Designing a minibinder against a Brachyspira tetratricopeptide repeat protein

The target is a tetratricopeptide repeat protein from Brachyspira, and the sequence used here may be a single domain of it. The binding site lies mostly along its helices, with contributions from loops, and mixes hydrophobic side chains with polar and charged ones.

The target's sequence: MYLNHYEVNKEENKESLTQAEKYLNEGLKLYPNNFELINNYGMLLYFKYKENKKTVDLNNSEIYLKKAIDDSRIKEDIGETYYYLHLVYNEYAKLDENINGYSKEECKNKSDKYLQNSKDLGYKHFMEK

The starting binder, 63 residues long: MRDLIYFVVKAVVIGAAARSGESHEVEIRFGGRSVRVRVDPESFESISDDEVEEIVDRFERAR

This is the structural model for those sequences.
């Protein structure tokens, strides 16, 4: 087999995401409205988008992350959720087409707002430290 | 990619903890590497960043 480094890493990433998806889906069958599972499923879809560039995964990532925020207002720390919404809107801002009804500038502004929301909640993304 | 490994570890631990009321082991695989991780039911509510980072560090050493 003569796969280059990029192709090998891409397959490894897809396999690891499939494993994560399996465990999250099994949890969601038991607890379909649980914040931790919904939040992590939204994050899963972001990472799937980064690997496959299918815009449906980006749109669904946004939907799940917003659902986690809407459901979690009193009980959970949503700073991480806002950080991933920031990442999703960064990706929207890179697209040549307005797939969500917002211009590139509007997406950039929303991304900046979500990042600020995350910071206001005290979230420190582990890779940024 | 450490960011992806971090997410996969967290997602597998949380999902595994959701399925069981007892402590158990799961195998987490990334490429040709794997680690076995003890998963406690308390992890379903939250897992600390330090706990996830420790598991990720084991992945980077498992070759």
């Amino acid at each position: 087999m003569y796969l280059n480094h990029y192709e090998v890493n891409k397959e490894e990433n897809k396999e690891s995401l499939t494993q994560a998806e399996k465990y999250l889906n099994e949890g969601l069958k038991l607890y379909p409205n649980n914040f931790e599972l919904i939040n992590n499923y939204g994050m899963l879809l972001y990472f799937k988008y980064k690997e496959n560039k299918k815009t449906v995964d980006l749109n669904n990532s946004e939907i799940y992350l917003k659902k986690a925020i809407d459901d979690s207002r009193i009980k959970e720390d949503i700073g991480e959720t806002y950080y991933y919404l920031h990442l999703v809107y960064n990706e929207y801002a890179k697209l040549d087409e307005n797939i969500n009804g917002y211009s590139k500038e509007e997406c950039k502004n929303k991304s900046d707002k979500y990042l600020q929301n995350s910071k206001d909640l005290g979230y420190k993304h582990f890779m940024e430290k | 990619m450490r960011d992806l490994i971090y997410f996969v570890v967290k997602a597998v631990v949380i999902g595994a903890a959701a399925r069981s009321g007892e402590s158990h082991e799961v195998e987490i695989r990334f490429g040709g590497r794997s680690v076995r991780v003890r998963v406690d039911p308390e992890s379903f509510e939250s897992i600390s960043d330090d706990e996830v980072e420790e598991i990720v560090d084991r992945f980077e050493r498992a070759r």

All structures and binding outcomes here are computed, and none has been checked by experiment. Each variant carries one or more substitutions in the binder and is compared with the template, the best design up to that point.

Is Phe7His, in the binder's first helix, harmful or helpful to the complex? Neither; it is predicted to be roughly neutral. Phe7 rests against the target's Leu17, Asn40, Met43, Leu44 and Phe47. Histidine keeps Met43 and Phe47 and forms hydrogen bonds to the target's Glu80 and Tyr84, which may make up for the lost hydrophobic contact. The template keeps Phe7.

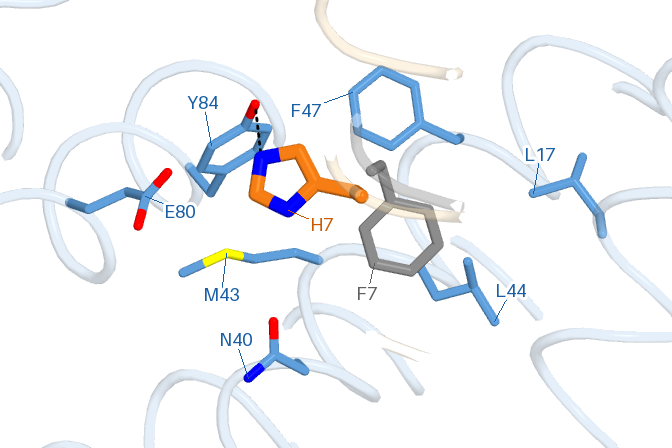
Phe7His near the target's Met43, Phe47, Glu80 and Tyr84, with the old side chain in gray, the new one in orange and target residues in blue. Only one of the repeated predictions is pictured each time, with dashes for its possible hydrogen bonds; the discussion ignores those that don't recur across predictions.

If we make Tyr6Phe and Ala18Ser, both in the first helix, do we lose affinity? Yes, predicted affinity falls. Phe6 lies against the target's Phe126 just as tyrosine does. Ser18 keeps alanine's contact with the target's Tyr31 and also reaches its Leu37. A hydroxyl may be unwelcome among those greasy neighbors, but either substitution could be responsible, and both are dropped.

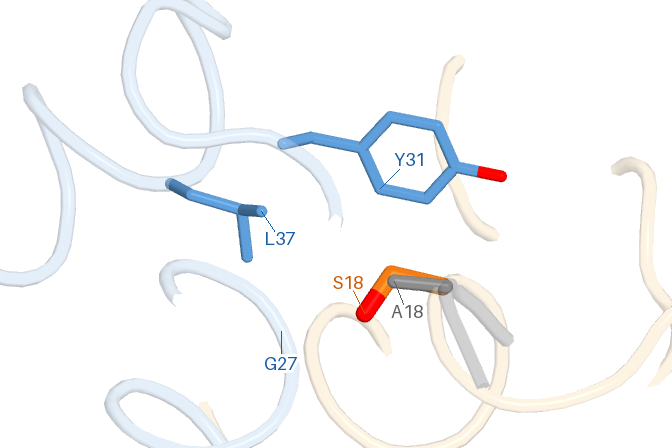
Ala18Ser with the target's Gly27, Tyr31 and Leu37.

We need a binder at least as good as the template, so does Glu45Tyr clear that bar? Yes, it roughly matches the template in predicted binding. Glu45, in the second helix, only grazes the target's Glu36, and tyrosine finds no lasting partner. With nothing gained, the template stays as it is.

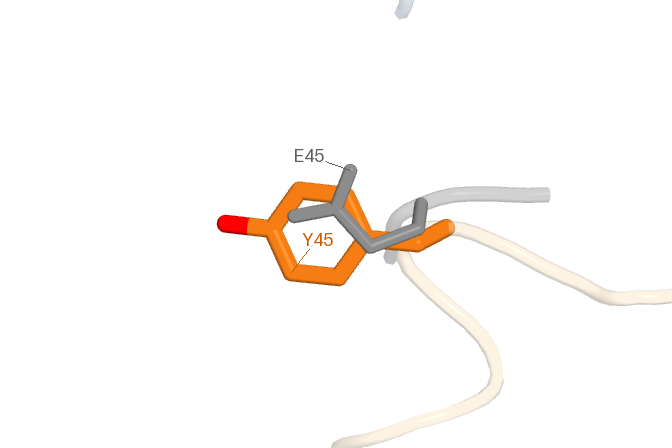
Glu45Tyr, with no target residue near enough to be drawn.

Is Tyr6Trp together with Ile28Lys bad news for binding? Yes, the prediction is very bad news. In the template, Tyr6 leans on the target's Phe126, while Ile28, in the first strand, just brushes its Gln19. The variant cannot be placed reliably on the target, so there are no new contacts to interpret. The bulkier ring or the new charge could be at fault, and neither is kept.

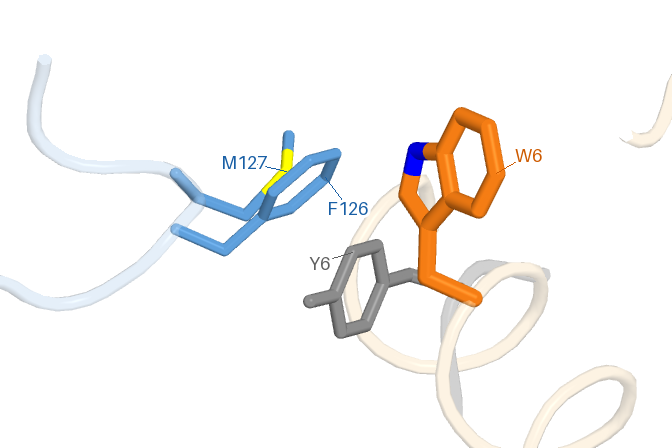
Tyr6Trp with the target's Phe126 and Met127.

Would Phe7Trp with Phe30Asn tighten or loosen the grip on the target? Loosen it greatly, according to the model. Trp7 gives up the target's Leu17, reaches its Ala20 and Leu24, and hydrogen bonds to its Asn40. In the first strand, Phe30 rests on the target's Ser16, whereas Asn30 hydrogen bonds to that serine and to the backbone of the target's Glu12. The new bonds do not rescue the pair, and the blame cannot be assigned to either substitution.

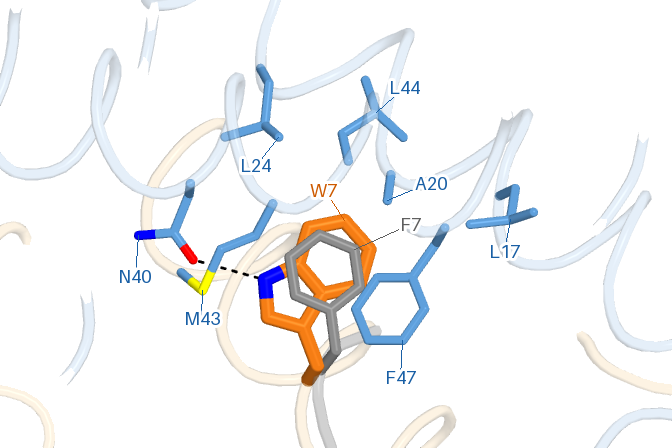
Phe7Trp among the target's Leu17, Ala20, Leu24, Asn40, Met43, Leu44 and Phe47.

Does Ala11Glu, in the first helix, harm or help the complex? It is predicted to do severe harm. Ala11 sits against the target's Leu24, and with glutamate there the model finds no convincing way to dock the binder. A longer, charged side chain probably cannot fit this close hydrophobic contact, so alanine stays.

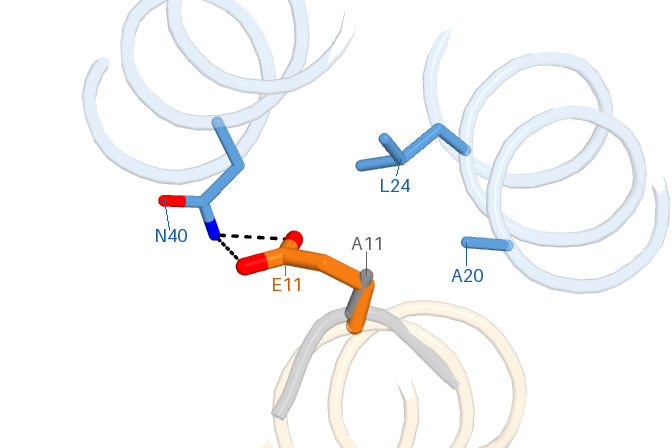
Ala11Glu with the target's Ala20, Leu24 and Asn40.

If we make Phe44Leu in the second helix, do we lose affinity? No, we are predicted to gain it. Leucine touches the same target residues as phenylalanine, Tyr31, Asn34 and Leu37, and the binder's Ile14 now meets Leu37 too. The smaller hydrophobic side chain may let the surfaces settle together more comfortably. This variant becomes the template.

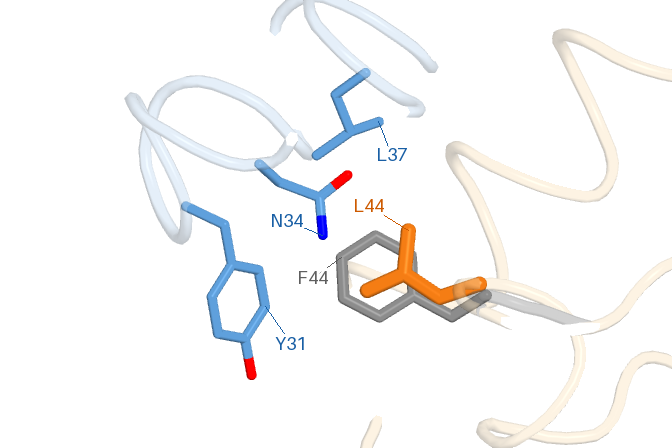
Phe44Leu with the target's Tyr31, Asn34 and Leu37.

Does Ala11Met measure up to the new template? No, its predicted binding falls far short. Methionine keeps alanine's contacts with the target's Ala20 and Leu24 and extends to its Asn40, Met43 and Leu44. However, the binder's Phe7 loses the target's Leu17, and the binder's Asp3 loses its hydrogen bond to the target's His125. Taken with the glutamate result, this suggests that position 11 lacks room for a long side chain, even a hydrophobic one.

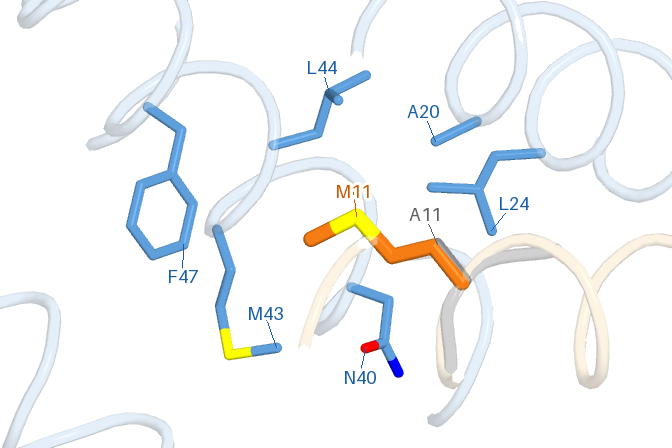
Ala11Met with the target's Ala20, Leu24, Asn40, Met43 and Leu44.

Is Ala18Ile bad news for the binder? Yes, predicted binding is much weaker. Isoleucine keeps the target's Tyr31 and adds its Leu37, but the binder's Ile14 loses Leu37, and the binder's Leu44 loses the target's Tyr31 and Asn34. The branched side chain seems to crowd its neighbors off this patch, and Ala18 is retained.

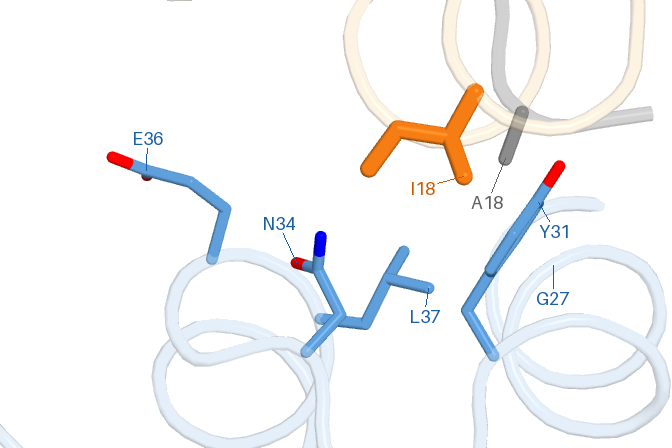
Ala18Ile with the target's Tyr31, Asn34 and Leu37.

Would Phe59Leu tighten or loosen the grip? Likely neither, by the prediction. This position is in the third helix, and neither side chain makes lasting contact with the target. Small shifts elsewhere in the interface bring no net benefit, so the template is unchanged.

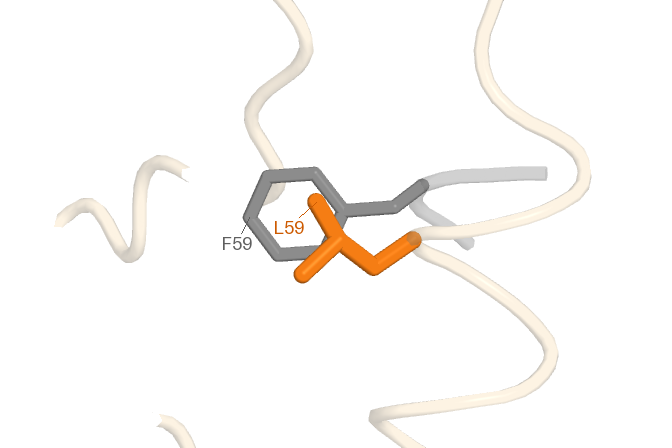
Phe59Leu, with no target residue close enough to appear.

Is Lys10Gln, in the first helix, harmful or helpful? Helpful, the model says. Lys10 forms a salt bridge with the target's Glu80, whereas glutamine hydrogen bonds to both Glu80 and the target's Asn40. A salt bridge also appears between the binder's Glu53 and the target's Lys129. An amide can both donate and accept hydrogen bonds and costs less to bury than a charge, which may explain the gain. Gln10 joins Leu44 in the template.

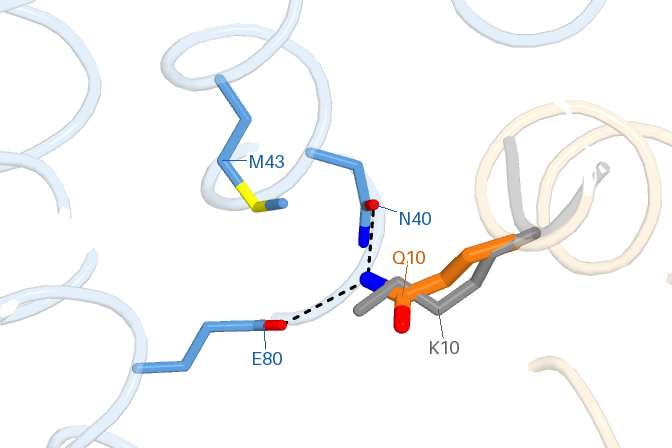
Lys10Gln with the target's Asn40, Met43 and Glu80.

Do we lose affinity with Ile14Leu, one turn further along the helix? No, predicted affinity is kept. Isoleucine touches the target's Glu36 and Leu37, and leucine touches its Glu36 and Asn40. The binder's Phe7 and Ala11 pick up the target's Ala20, while the salt bridge from the binder's Glu53 disappears. The exchange looks about even, and the template keeps Ile14.

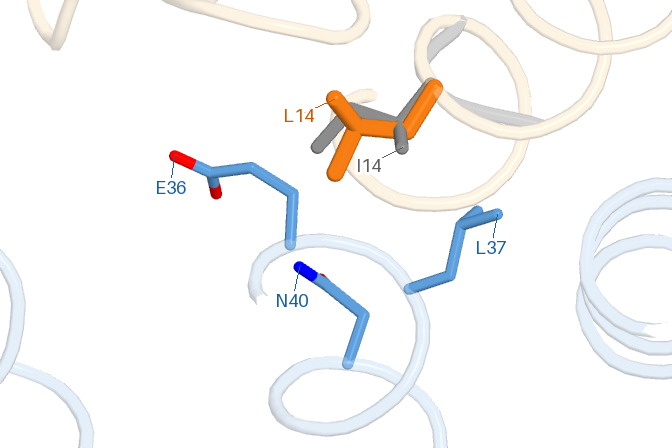
Ile14Leu with the target's Glu36, Leu37 and Asn40.

Is Ile14Leu combined with Arg19Leu at least as good as the template? No, it falls short in predicted binding. Leu14 behaves as before. Leu19, also in the first helix, still lies against the target's Tyr23 and Glu26 but cannot form arginine's salt bridge with Glu26. The binder's Asp3 also loses its hydrogen bond to the target's His125. Since Ile14Leu alone is neutral, losing the arginine is the likely cause, and the pair is discarded.

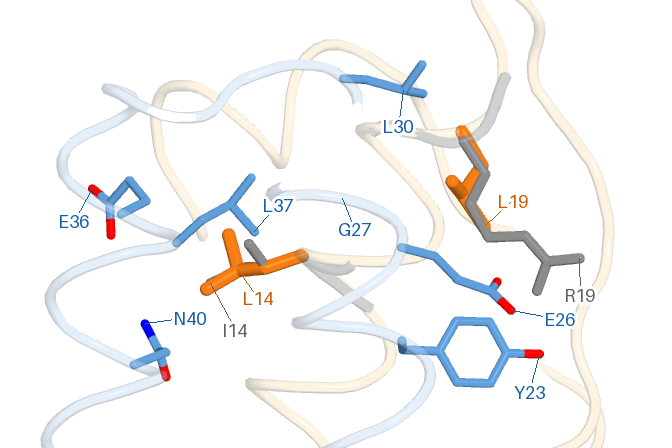
Arg19Leu and Ile14Leu with the target's Tyr23, Glu26, Glu36, Leu37 and Asn40.

Is Gly15Asp, in the first helix, bad news for binding? Yes, it is predicted to be very damaging. Gly15 makes only glancing contact with the target's Tyr23 and Leu37, and the aspartate variant yields no trustworthy bound structure. Glycine probably lets the helix approach closely where a charged side chain cannot fit, and it stays.

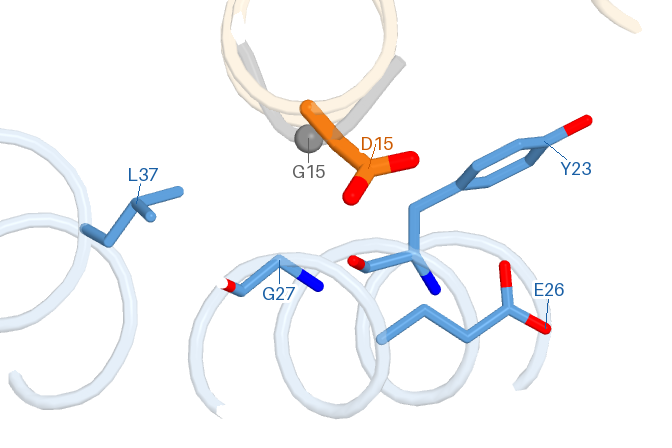
Gly15Asp with the target's Tyr23, Glu26, Gly27 and Leu37.

Would Ala16Asp, next door, tighten or loosen the grip? The model expects it to loosen sharply. Both side chains touch the target's Tyr23, but in the variant the binder's Arg19 loses that ring and the binder's Val26 gains it. A carboxylate is probably a poor partner for the aromatic surface, and aspartate also favors a helix less than alanine does. Ala16 remains.

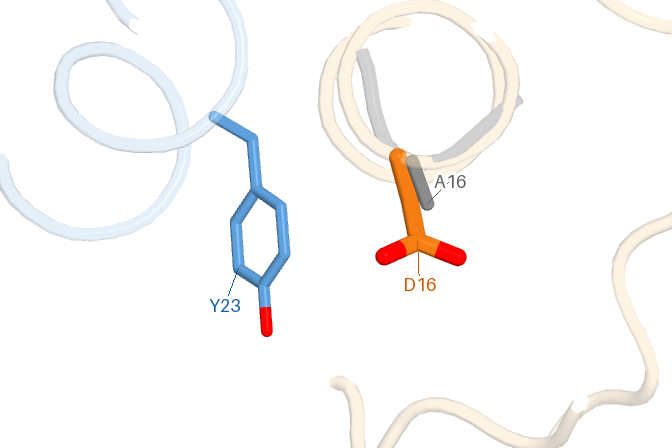
Ala16Asp beside the target's Tyr23.

Does Asp50Glu harm or help the complex? Neither; the computed effect is about neutral. The substitution preserves the charge at a third-helix position where neither residue holds on to the target, and it is not carried forward.

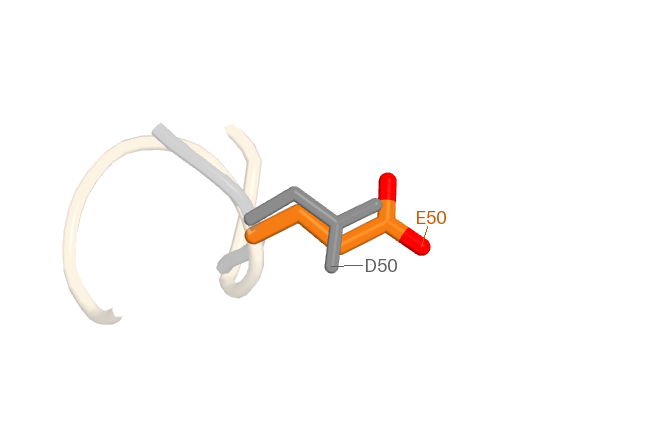
Asp50Glu, with no target residue near enough to be shown.

If we make Val12Ile in the first helix, does affinity drop? No, it is predicted to hold. Isoleucine keeps valine's contacts with the target's Gln19 and Tyr23 and adds its Ala20, while the binder's Glu53 loses its salt bridge. There seems to be room for the extra carbon but little reward for it, so Val12 stays.

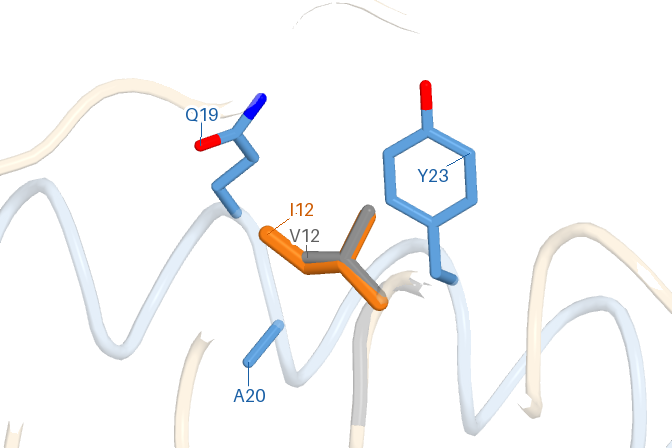
Val12Ile with the target's Gln19, Ala20 and Tyr23.

Does Met1Ser together with Ile14Leu clear the bar set by the template? Yes, and it surpasses it in predicted binding. Leu14 again trades the target's Leu37 for its Asn40, and the binder's Phe7 and Ala11 again reach the target's Ala20. Neither methionine nor serine at the binder's N-terminus makes lasting contact with the target. Because Ile14Leu alone is neutral, the gain points to Ser1 or to the combination, though the contacts do not explain it. Both substitutions enter the template.

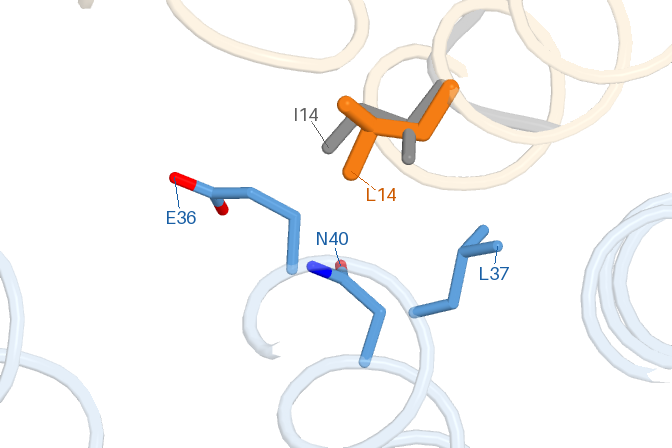
Ile14Leu with the target's Glu36, Leu37 and Asn40.

That variant is the best design overall. It differs from the start by Met1Ser, Lys10Gln, Ile14Leu and Phe44Leu, has a confidently modeled interface, and is predicted to bind far better.

Its sequence: SRDLIYFVVQAVVLGAAARSGESHEVEIRFGGRSVRVRVDPESLESISDDEVEEIVDRFERAR

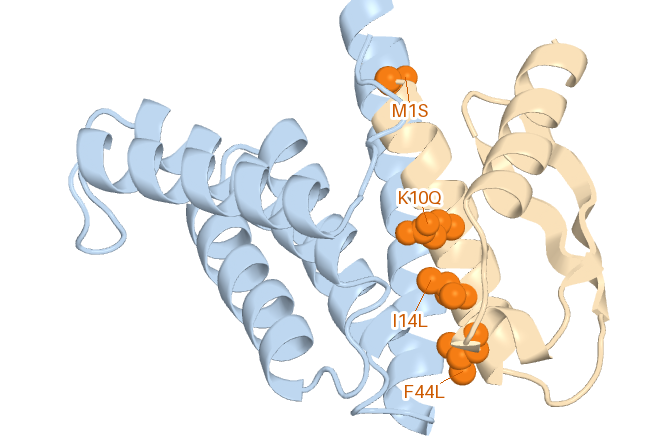
The final complex, with the target in pale blue, the binder in pale orange and the side chains that differ from the start as orange spheres.

The predictions favor a binder whose first helix lies close against this target and carries most of the interface. The binder's Leu4 and Phe7 cover the hydrophobic patch around the target's Leu17 and Phe47, with histidine tolerated at position 7, and the binder's Tyr6 meets the target's Phe126. Positions 12 and 14 accept similar medium-sized aliphatic side chains, while position 44, in the second helix, prefers leucine to phenylalanine against the target's Tyr31, Asn34 and Leu37.

The favored polar side chains have specific partners: Gln10 with the target's Asn40 and Glu80, Arg19 with its Glu26, and Asp3 with its His125. The binder's first strand adds backbone hydrogen bonds to the target's Gln19. Above all, the predictions favor keeping the binder's Ala11, Gly15, Ala16 and Ala18 small, and avoiding added bulk or negative charge along that closely fitted stretch of helix.